The target is a universal stress protein from Flavobacteriales: MKNILVPVDLSSFSNEVINHAIALAQDLNGKLTLLHVVSLDIGFIIGDMGYHYLPELEETTLHEDAKALKQLELKVREMGVEVASLVKQGIPVDTILEEAETMQADLIAIGSKGHGTLYEAFVGSVCRDVIKNAEIPIYVIPHQKKRK

The starting binder is a nanobody, numbered sequentially along its chain: EVQLVESGGGLVQPGGSLRLSCAASGFTFSPYDEIHWVRRAPGKGEELVARINLLNGRTYYADSVKGRFTISADISKNTAYLQMNSLRVEDTAVYYCARLFSFYVGSDDYDMSTHWGQGTLVTVSS

Here is the predicted structure of the unmutated complex.
Amino acid sequence: MKNILVPVDLSSFSNEVINHAIALAQDLNGKLTLLHVVSLDIGFIIGDMGYHYLPELEETTLHEDAKALKQLELKVREMGVEVASLVKQGIPVDTILEEAETMQADLIAIGSKGHGTLYEAFVGSVCRDVIKNAEIPIYVIPHQKKRK
Amino acid sequence: EVQLVESGGGLVQPGGSLRLSCAASGFTFSPYDEIHWVRRAPGKGEELVARINLLNGRTYYADSVKGRFTISADISKNTAYLQMNSLRVEDTAVYYCARLFSFYVGSDDYDMSTHWGQGTLVTVSS
């Protein structure tokens, strides 16, 4: 059984990445691990007196991310593909490559770019740097406009 | 109980040494964890002091402590360490151990007690 690591940013483009990852897993008799990487500064905000840490903000944010990731997991499971969902804190490229090694992934399926201003810059550089540094096959899902 | 527990803080004279410990209690460090020490001096924000990647042993130090502090870990003992030598008054702070978190979705709870320890006070004074 092939182990496929699927980094997701929980944007609207995550659904398209998941759809392709499902088809790939069906073709390879594989399983998916959905990975969402959370920033190092989660729970920190800038207030009147500088940075401070709010544990409740961190916990709430993680809970919301886990719920969103679970919804993607349920979609994969409904299509008959074995799946697990993982949340990790870290720097995205490093975390993706380290998790691929930890789980002994056979390949990484990753979107070429994200959706929205915040994620768009992040996904572009992440995909490029994963391709540059990975030692296993990379399956890249491009963002494409629909054609008539 | 699942938590990170710091120990080894105390009062020390300038030029002295202390060794801080950060033990995982109720869970096991993974080779893929990263452990860091953060300090907070009175009236100041958090400063990253040192970090270690448990998989490859790579370390990082703040410029303020390079050459004086050494971070290490012993995964078999579930413990990370901060050796602090040549201590200065400016090193007086509460020192926190922190772990970058990782969890599978579908467990009943997110256990944030494994993310930060409660801190240990280091006071450097004559």
């Amino acid at each position: 059984m092939k182990n496929i690591l699927v980094p997701v940013d929980l944007s609207s483009f995550s659904n398209e990445v998941i759809n392709h990852a499902i088809a790939l897993a069906q073709d390879l008799n594989g399983k998916l691990t959905l990975l969402h990487v959370v920033s190092l500064d989660i729970g920190f905000i800038i207030g009147d007196m500088g940075y401070h840490y709010l544990p409740e903000l961190e916990e709430t944010t993680l809970h919301e991310d886990a719920k969103a990731l679970k919804q993607l997991e349920l979609k994969v499971r409904e299509m008959g593909v074995e799946v697990a969902s993982l949340v990790k804190q870290g720097i995205p490229v490093d975390t993706i490559l380290e998790e691929a090694e930890t789980m002994q992934a056979d390949l990484i399926a990753i979107g070429s770019k994200g959706h929205g201003t915040l994620y768009e810059a992040f996904v572009g550089s992440v995909c490029r740097d994963v391709i540059k540094n990975a030692e296993i096959p990379i399956y890249v899902i491009p963002h494409q406009k629909k054609r008539k | 109980e699942v938590q990170l527990v710091e120990s080894g803080g105390g009062l020390v004279q300038p030029g002295g040494s202390l060794r801080l410990s950060c033990a995982a209690s109720g869970f096991t460090f993974s080779p893929y964890d990263e452990i860091h020490w953060v300090r907070r001096a009175p009236g100041k924000g958090e400063e990253l002091v040192a970090r270690i990647n448990l998989l490859n042993g790579r370390t990082y130090y703040a410029d303020s402590v390079k050459g004086r502090f050494t971070i290490s870990a012993d995964i078999s003992k579930n413990t990370a360490y901060l050796q602090m030598n040549s201590l200065r008054v400016e090193d007086t702070a509460v020192y926190y151990c922190a772990r970058l978190f990782s969890f599978y979705v579908g467990s009943d709870d997110y256990d944030m007690s494994t993310h930060w320890g409660q801190g240990t006070l280091v006071t450097v004074s004559s």

All structures and outcomes here are computed predictions, untested by experiment.

What happens when the binder's CDR3 loop takes Ser102 to Met and His115 to Tyr? The variant is predicted to bind worse, so the starting design remains the baseline. Ser102 rested against the target's Lys88, while His115 had no steady partner. The mutated binder cannot be placed reliably, leaving the cause open.

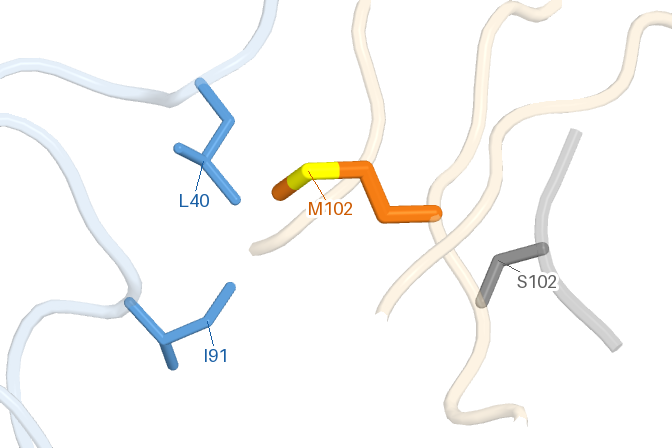
Ser102 to Met near target Leu40 and Ile91, with the old binder overlaid on the new pose (old side chain gray, new orange, target blue). Throughout, dashed lines are the polar contacts of just the one model drawn; the discussion ignores those that don't recur across predictions.

How do Leu100 to Ile and Phe101 to Ser, also in CDR3, fare? They bring a predicted loss. Leu100 lay against target Leu40 and Gln89, while Phe101 touched Val38, Leu62 and Gln89 and paired backbones with Gln89. No dependable pose remains, perhaps because serine cannot cover the hydrophobic patch under the ring.

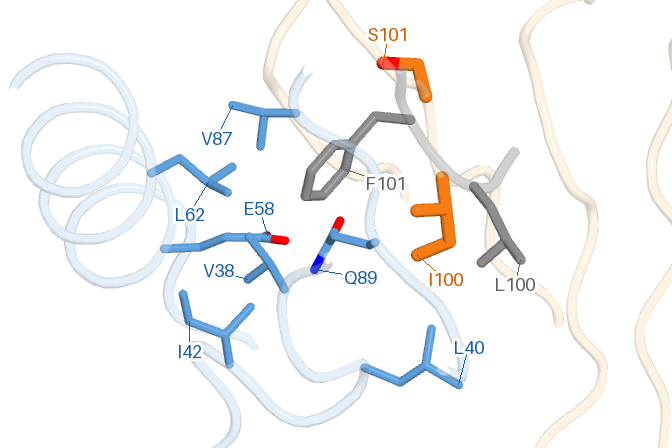
Leu100 to Ile and Phe101 to Ser among target Val38, Leu40, Leu62 and Gln89.

What about Leu55 to Lys in CDR2 with Met112 to Phe in CDR3? Predicted binding is about the same, and neither is kept. In a shifted pose, Lys55 reaches target Thr102, where leucine had no lasting contact. Phe112 sits against target Leu62 and His63, whereas methionine only grazed Glu58 and Leu62. Added contact need not mean a gain.

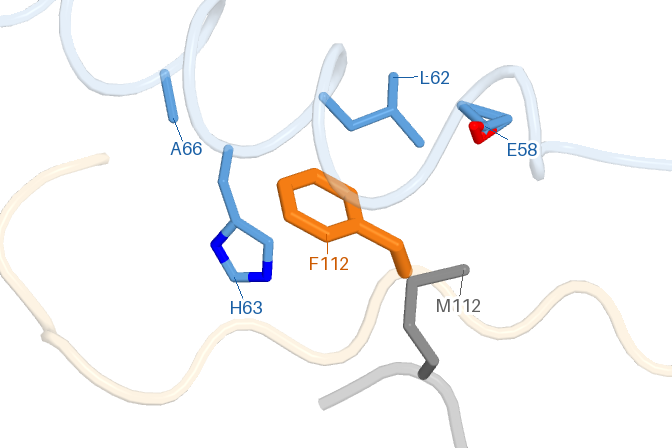
Met112 to Phe beside target Glu58, Leu62 and His63.

What follows from Val105 to Glu and His115 to Leu in CDR3? The pair is predicted to destabilize the complex, and the binder's placement becomes uncertain. Unlike His115, Val105 was engaged, touching target Ala66, Lys70 and Ser85 and pairing backbones with Ser85. Burying a charge there may be costly.

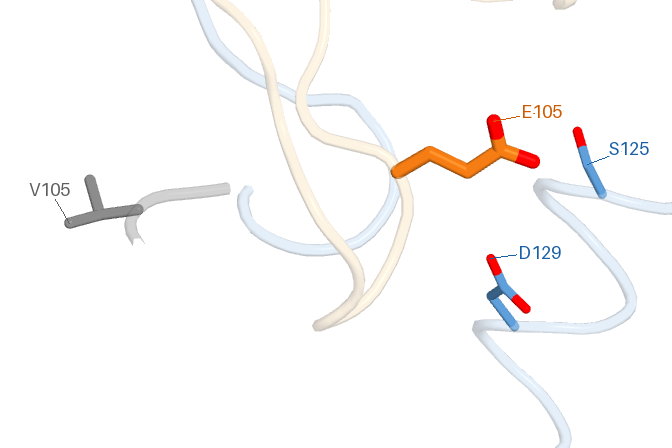
Val105 to Glu with target Ser125 and Asp129, the old binder overlaid on the new pose.

How does the binder respond to Asn53 to Asp and Leu55 to Arg in CDR2? It is predicted to bind far better, and this variant becomes the baseline. The pose moves, and Arg55, replacing an idle leucine, forms a salt bridge with target Glu99 and leans on Thr102, despite the positive Lys88 nearby. Asn53 brushed target Glu98, while Asp53 has no steady partner. Elsewhere, Asn56 gains a hydrogen bond to target Thr102, the Phe101 backbone gains one to Gln89, and Val105 meets Leu69. Charge pairing with the acidic helix is a plausible cause, though neither mutation is tested alone.

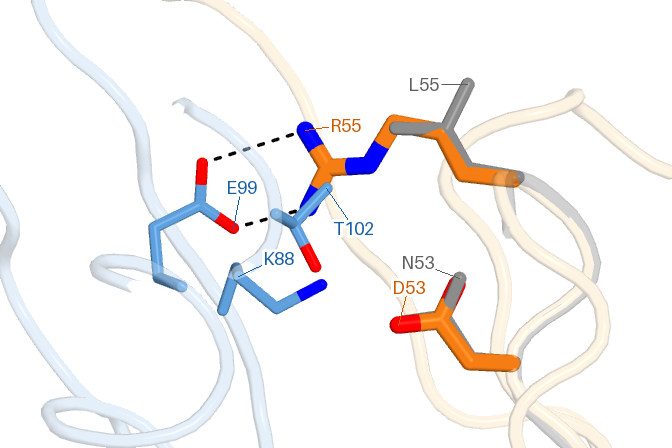
Asn53 to Asp and Leu55 to Arg with target Lys88, Glu99 and Thr102, the old binder overlaid on the new pose.

What do Ser102 to Tyr and Tyr104 to Phe do in CDR3? They cause a large predicted loss, with no trustworthy pose. Ser102 lay against target Lys88, and Tyr104 against Ala84 and Leu86. A ring at 102 may crowd this target strand, although the hydroxyl lost at 104 could also matter.

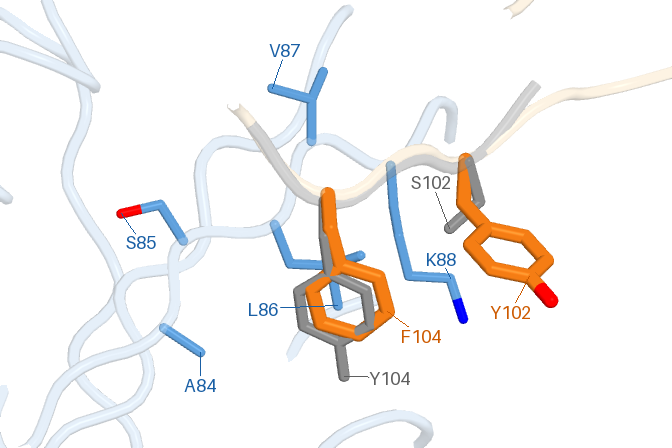
Ser102 to Tyr and Tyr104 to Phe along target Ala84 through Lys88.

What comes of Asn56 to Ser in CDR2 with Ser102 to Gly in CDR3? The pair is predicted to stabilize the complex, and both join the baseline. Ser56 gives up the hydrogen bond to target Thr102 and merely brushes it, while Gly102 trades packing against Lys88 for a light touch on Val87 and Lys88. However, binder Asp53 now forms a salt bridge with Lys88, and Tyr104 reaches target Ser85. The smaller residues may give their neighbors room to settle.

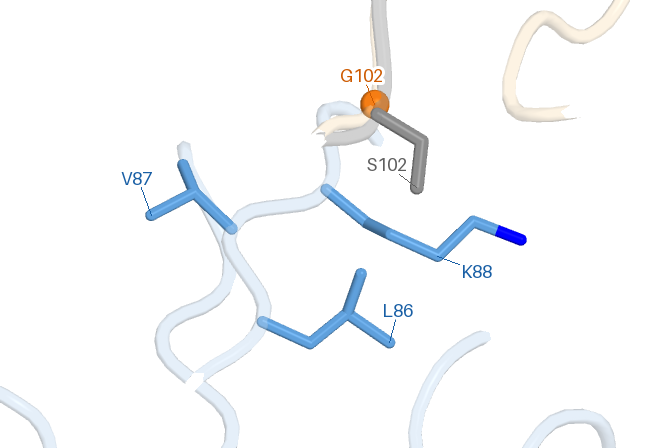
Ser102 to Gly beside target Leu86, Val87 and Lys88.

How about Ser56 to Ile with Leu100 to Gln? This variant is predicted to bind worse. Gln100 keeps target Gln89 but loses Leu40, a better match for a nonpolar side chain. Ile56 presses more fully on target Thr102 and binder Tyr60 meets Glu98, but binder Arg51 loses its salt bridge to Asp94 and Arg58 its packing against Glu98. Either mutation could be responsible.

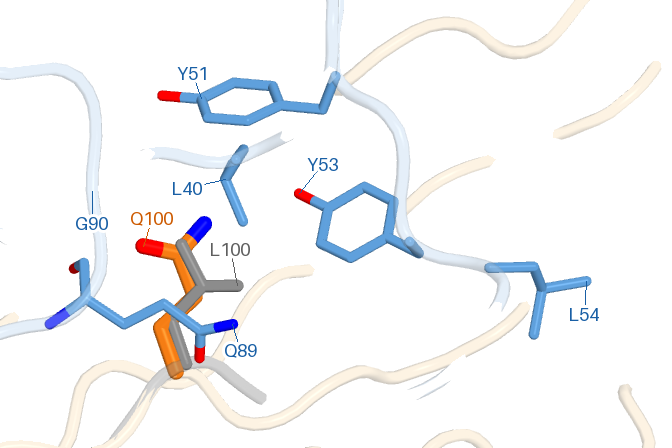
Leu100 to Gln near target Leu40, Tyr53 and Gln89.

What is the effect of Arg55 to Tyr with Phe103 to Arg in CDR3? The predicted loss is large, and the binder has no convincing placement. Tyrosine cannot reproduce the salt bridge to target Glu99. Phe103 lay on target Val87 and paired backbones with it, and a charged side chain probably suits that valine poorly.

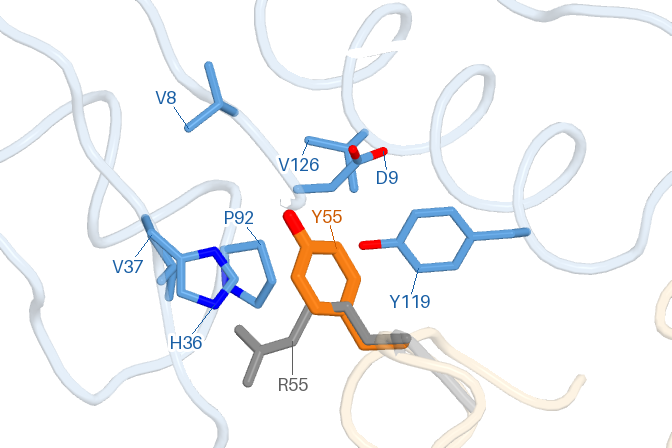
Arg55 to Tyr with target Val37, Pro92 and Tyr119, the old binder overlaid on the new pose.

What if Arg55 to Leu and Gly102 to Ser restore two starting residues? The variant is predicted to bind far worse. In an altered pose, Leu55 holds neither target Glu99 nor Thr102. Ser102 again rests on target Lys88, and Tyr104 loses Ser85. This supports the value of Arg55 and Gly102 together without separating their shares.

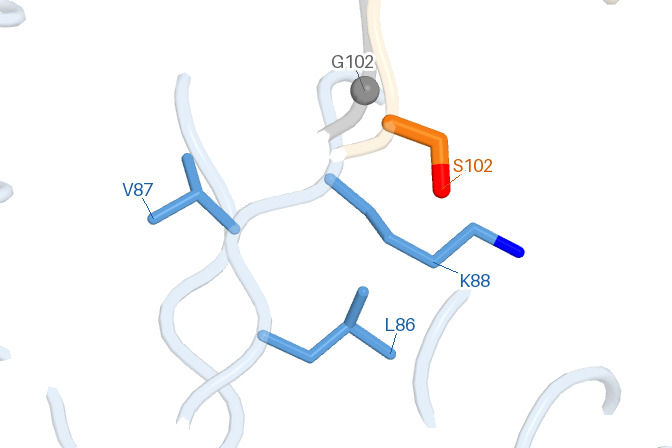
Gly102 to Ser beside target Leu86, Val87 and Lys88.

Where do Leu100 to Asn and Phe101 to Met lead? They are predicted to destabilize the complex greatly. The binder shifts, with Asn100 losing target Leu40 and Met101 losing target Val38, though the backbone bonds to Gln89 survive. Val105 gains target Ala66 and the Thr114 backbone bonds to target Tyr53, apparently too little to offset the thinner hydrophobic packing.

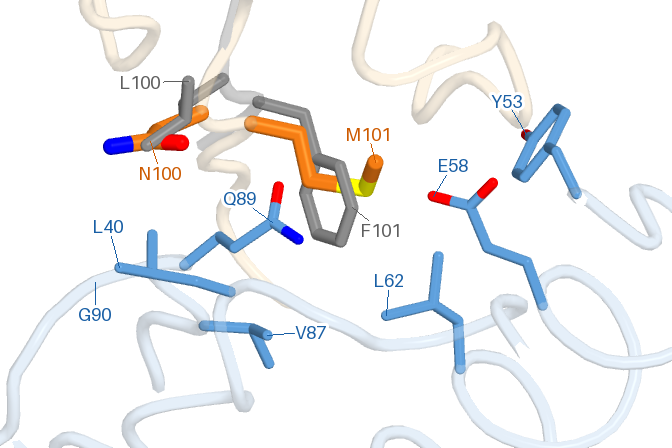
Leu100 to Asn and Phe101 to Met among target Leu40, Leu62 and Gln89.

And Leu100 to Asn with Phe103 to Val? The result is a large predicted loss. Asn100 again touches target Gln89 without Leu40, and Val103 keeps the backbone bond to Val87 but not the packing. As the pose changes, Phe101 picks up target Val87 and Met112 leaves His63. Backbone pairing alone seems insufficient.

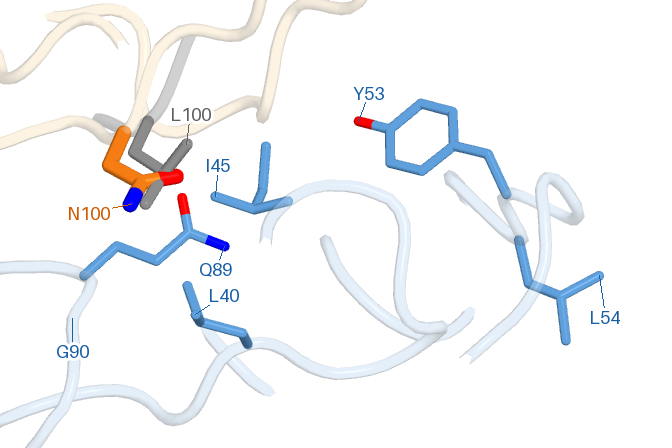
Leu100 to Asn near target Leu40, Ile45 and Gln89.

How does Leu100 to Thr fare alongside Phe103 to Val? The variant is predicted to bind worse than the baseline. Val103 again loses its packing on target Val87, but Thr100 holds both Leu40 and Gln89. The pose shifts, bringing binder Glu34, Val38 and Phe101 against target Lys88, Ile42 and Val87, respectively. Only position 100 differs from the previous variant, so threonine accounts for the smaller loss, possibly by retaining Leu40.

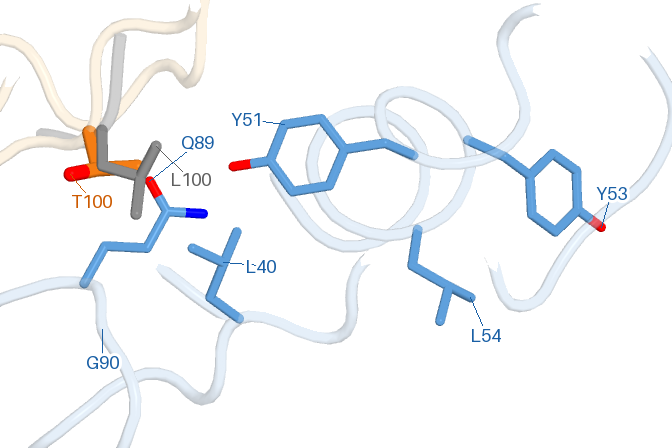
Leu100 to Thr near target Leu40, Tyr53 and Gln89.

What happens with Ser56 to Thr and Gly102 to Ile? Predicted binding is much worse, and no reliable pose emerges. Ser56 only skimmed target Thr102, as Gly102 did Val87 and Lys88. Like methionine and tyrosine, isoleucine may be too bulky at 102, although each comes with a second mutation.

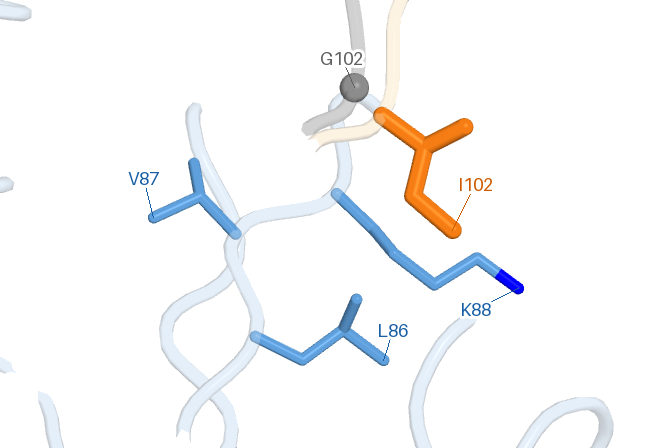
Gly102 to Ile beside target Leu86, Val87 and Lys88.

What do Arg51 to Gln and Arg55 to Lys do in CDR2? They are predicted to destabilize the complex severely, leaving its arrangement uncertain. Arg51 formed salt bridges with target Asp94 and Glu98, and Arg55 with Glu99. Glutamine removes a charge, while lysine has less reach and fewer hydrogen bond donors, so the hold on the acidic helix probably suffers.

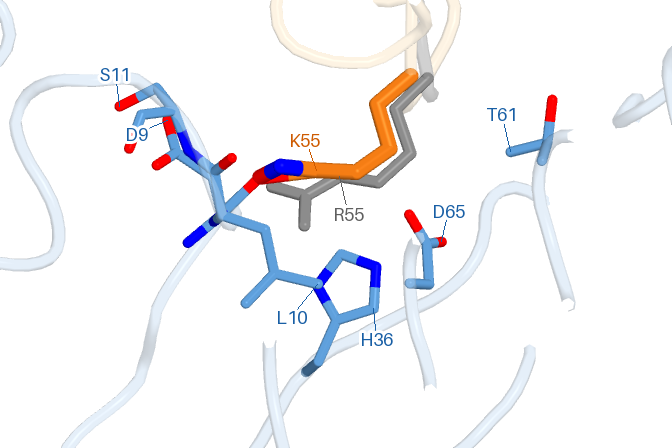
Arg55 to Lys with target Asp9, His36 and Asp65, the old binder overlaid on the new pose.

What about Arg58 to Ser in CDR2 with Leu100 to Val? A large predicted loss follows. Arg58 lay along target Glu98, formed a salt bridge with Glu101 and hydrogen bonded to Thr102, whereas serine hardly reaches Glu98. Val100 keeps target Gln89 but loses Leu40. The changed pose sets Ser56 against target Thr102 and brings Asp53 near the like charge of Glu98. Both loops may contribute to the loss.

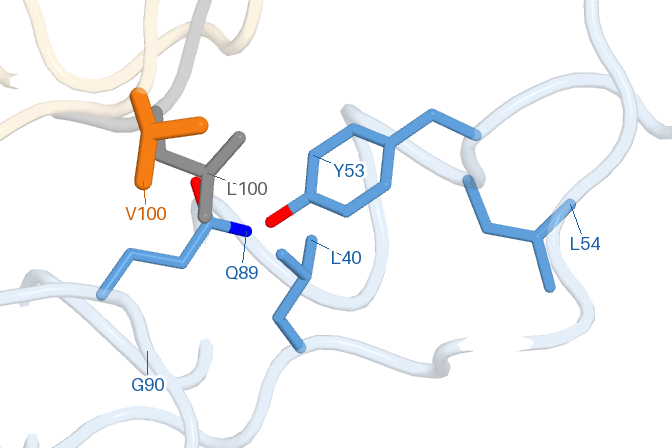
Leu100 to Val near target Leu40, Leu54 and Gln89.

How do Leu100 to Tyr and Tyr104 to Val compare with the baseline? Predicted binding is essentially unchanged, and neither is adopted. Tyr100 preserves contact with target Leu40 and Gln89, suggesting that a ring fits here. Val104 only grazes target Ser85 and Leu86, where tyrosine covered both and Ala84. Binder Tyr32 now lies on Leu86 and may compensate.

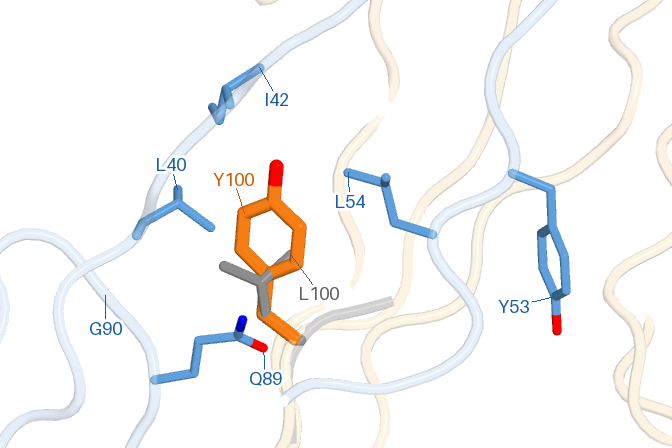
Leu100 to Tyr near target Leu40, Ile42 and Gln89.

What results from Arg55 to Tyr with Phe103 to Val? The variant is predicted to bind far worse and cannot be positioned with confidence. It gives up the charge that paired with target Glu99 and the ring that covered Val87. Other Val103 variants retain a pose, which hints that the mutation at 55 matters here.

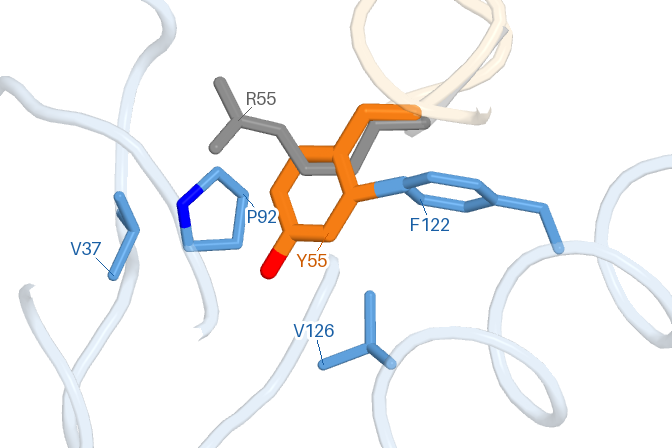
Arg55 to Tyr with target Val37, Pro92 and Phe122, the old binder overlaid on the new pose.

The best design overall carries Asn53 to Asp, Leu55 to Arg, Asn56 to Ser and Ser102 to Gly. It is predicted to bind far better than the start, with moderate confidence in the modelled interface.

Its sequence is: EVQLVESGGGLVQPGGSLRLSCAASGFTFSPYDEIHWVRRAPGKGEELVARIDLRSGRTYYADSVKGRFTISADISKNTAYLQMNSLRVEDTAVYYCARLFGFYVGSDDYDMSTHWGQGTLVTVSS

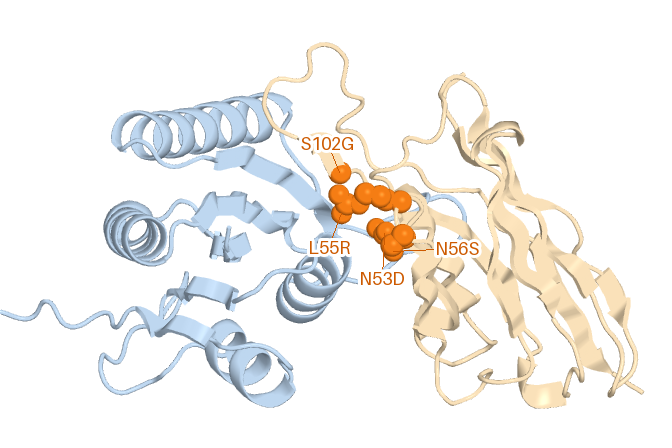
The whole final complex, with the target pale blue, the binder pale orange and the mutated side chains as orange spheres.

The predictions favor a binder that engages two surfaces of this target. Along the target's strand, binder residues 101, 103 and 105 pair backbones with Gln89, Val87 and Ser85. The favored side chains are hydrophobic: phenylalanine at 101 and 103, valine at 105, and a residue at 100 that reaches target Leu40, such as leucine or perhaps tyrosine. Position 102 appears best kept very small.

Along the acidic helix, the predictions favor binder arginines at 51, 55 and 58, facing target Asp94, Glu98, Glu99 and Glu101, with binder Asp53 answering target Lys88. They argue against removing those arginines, adding bulk at 102, or putting smaller or charged residues at the hydrophobic CDR3 positions. Because the mutations come in pairs, these preferences for single positions remain inferences.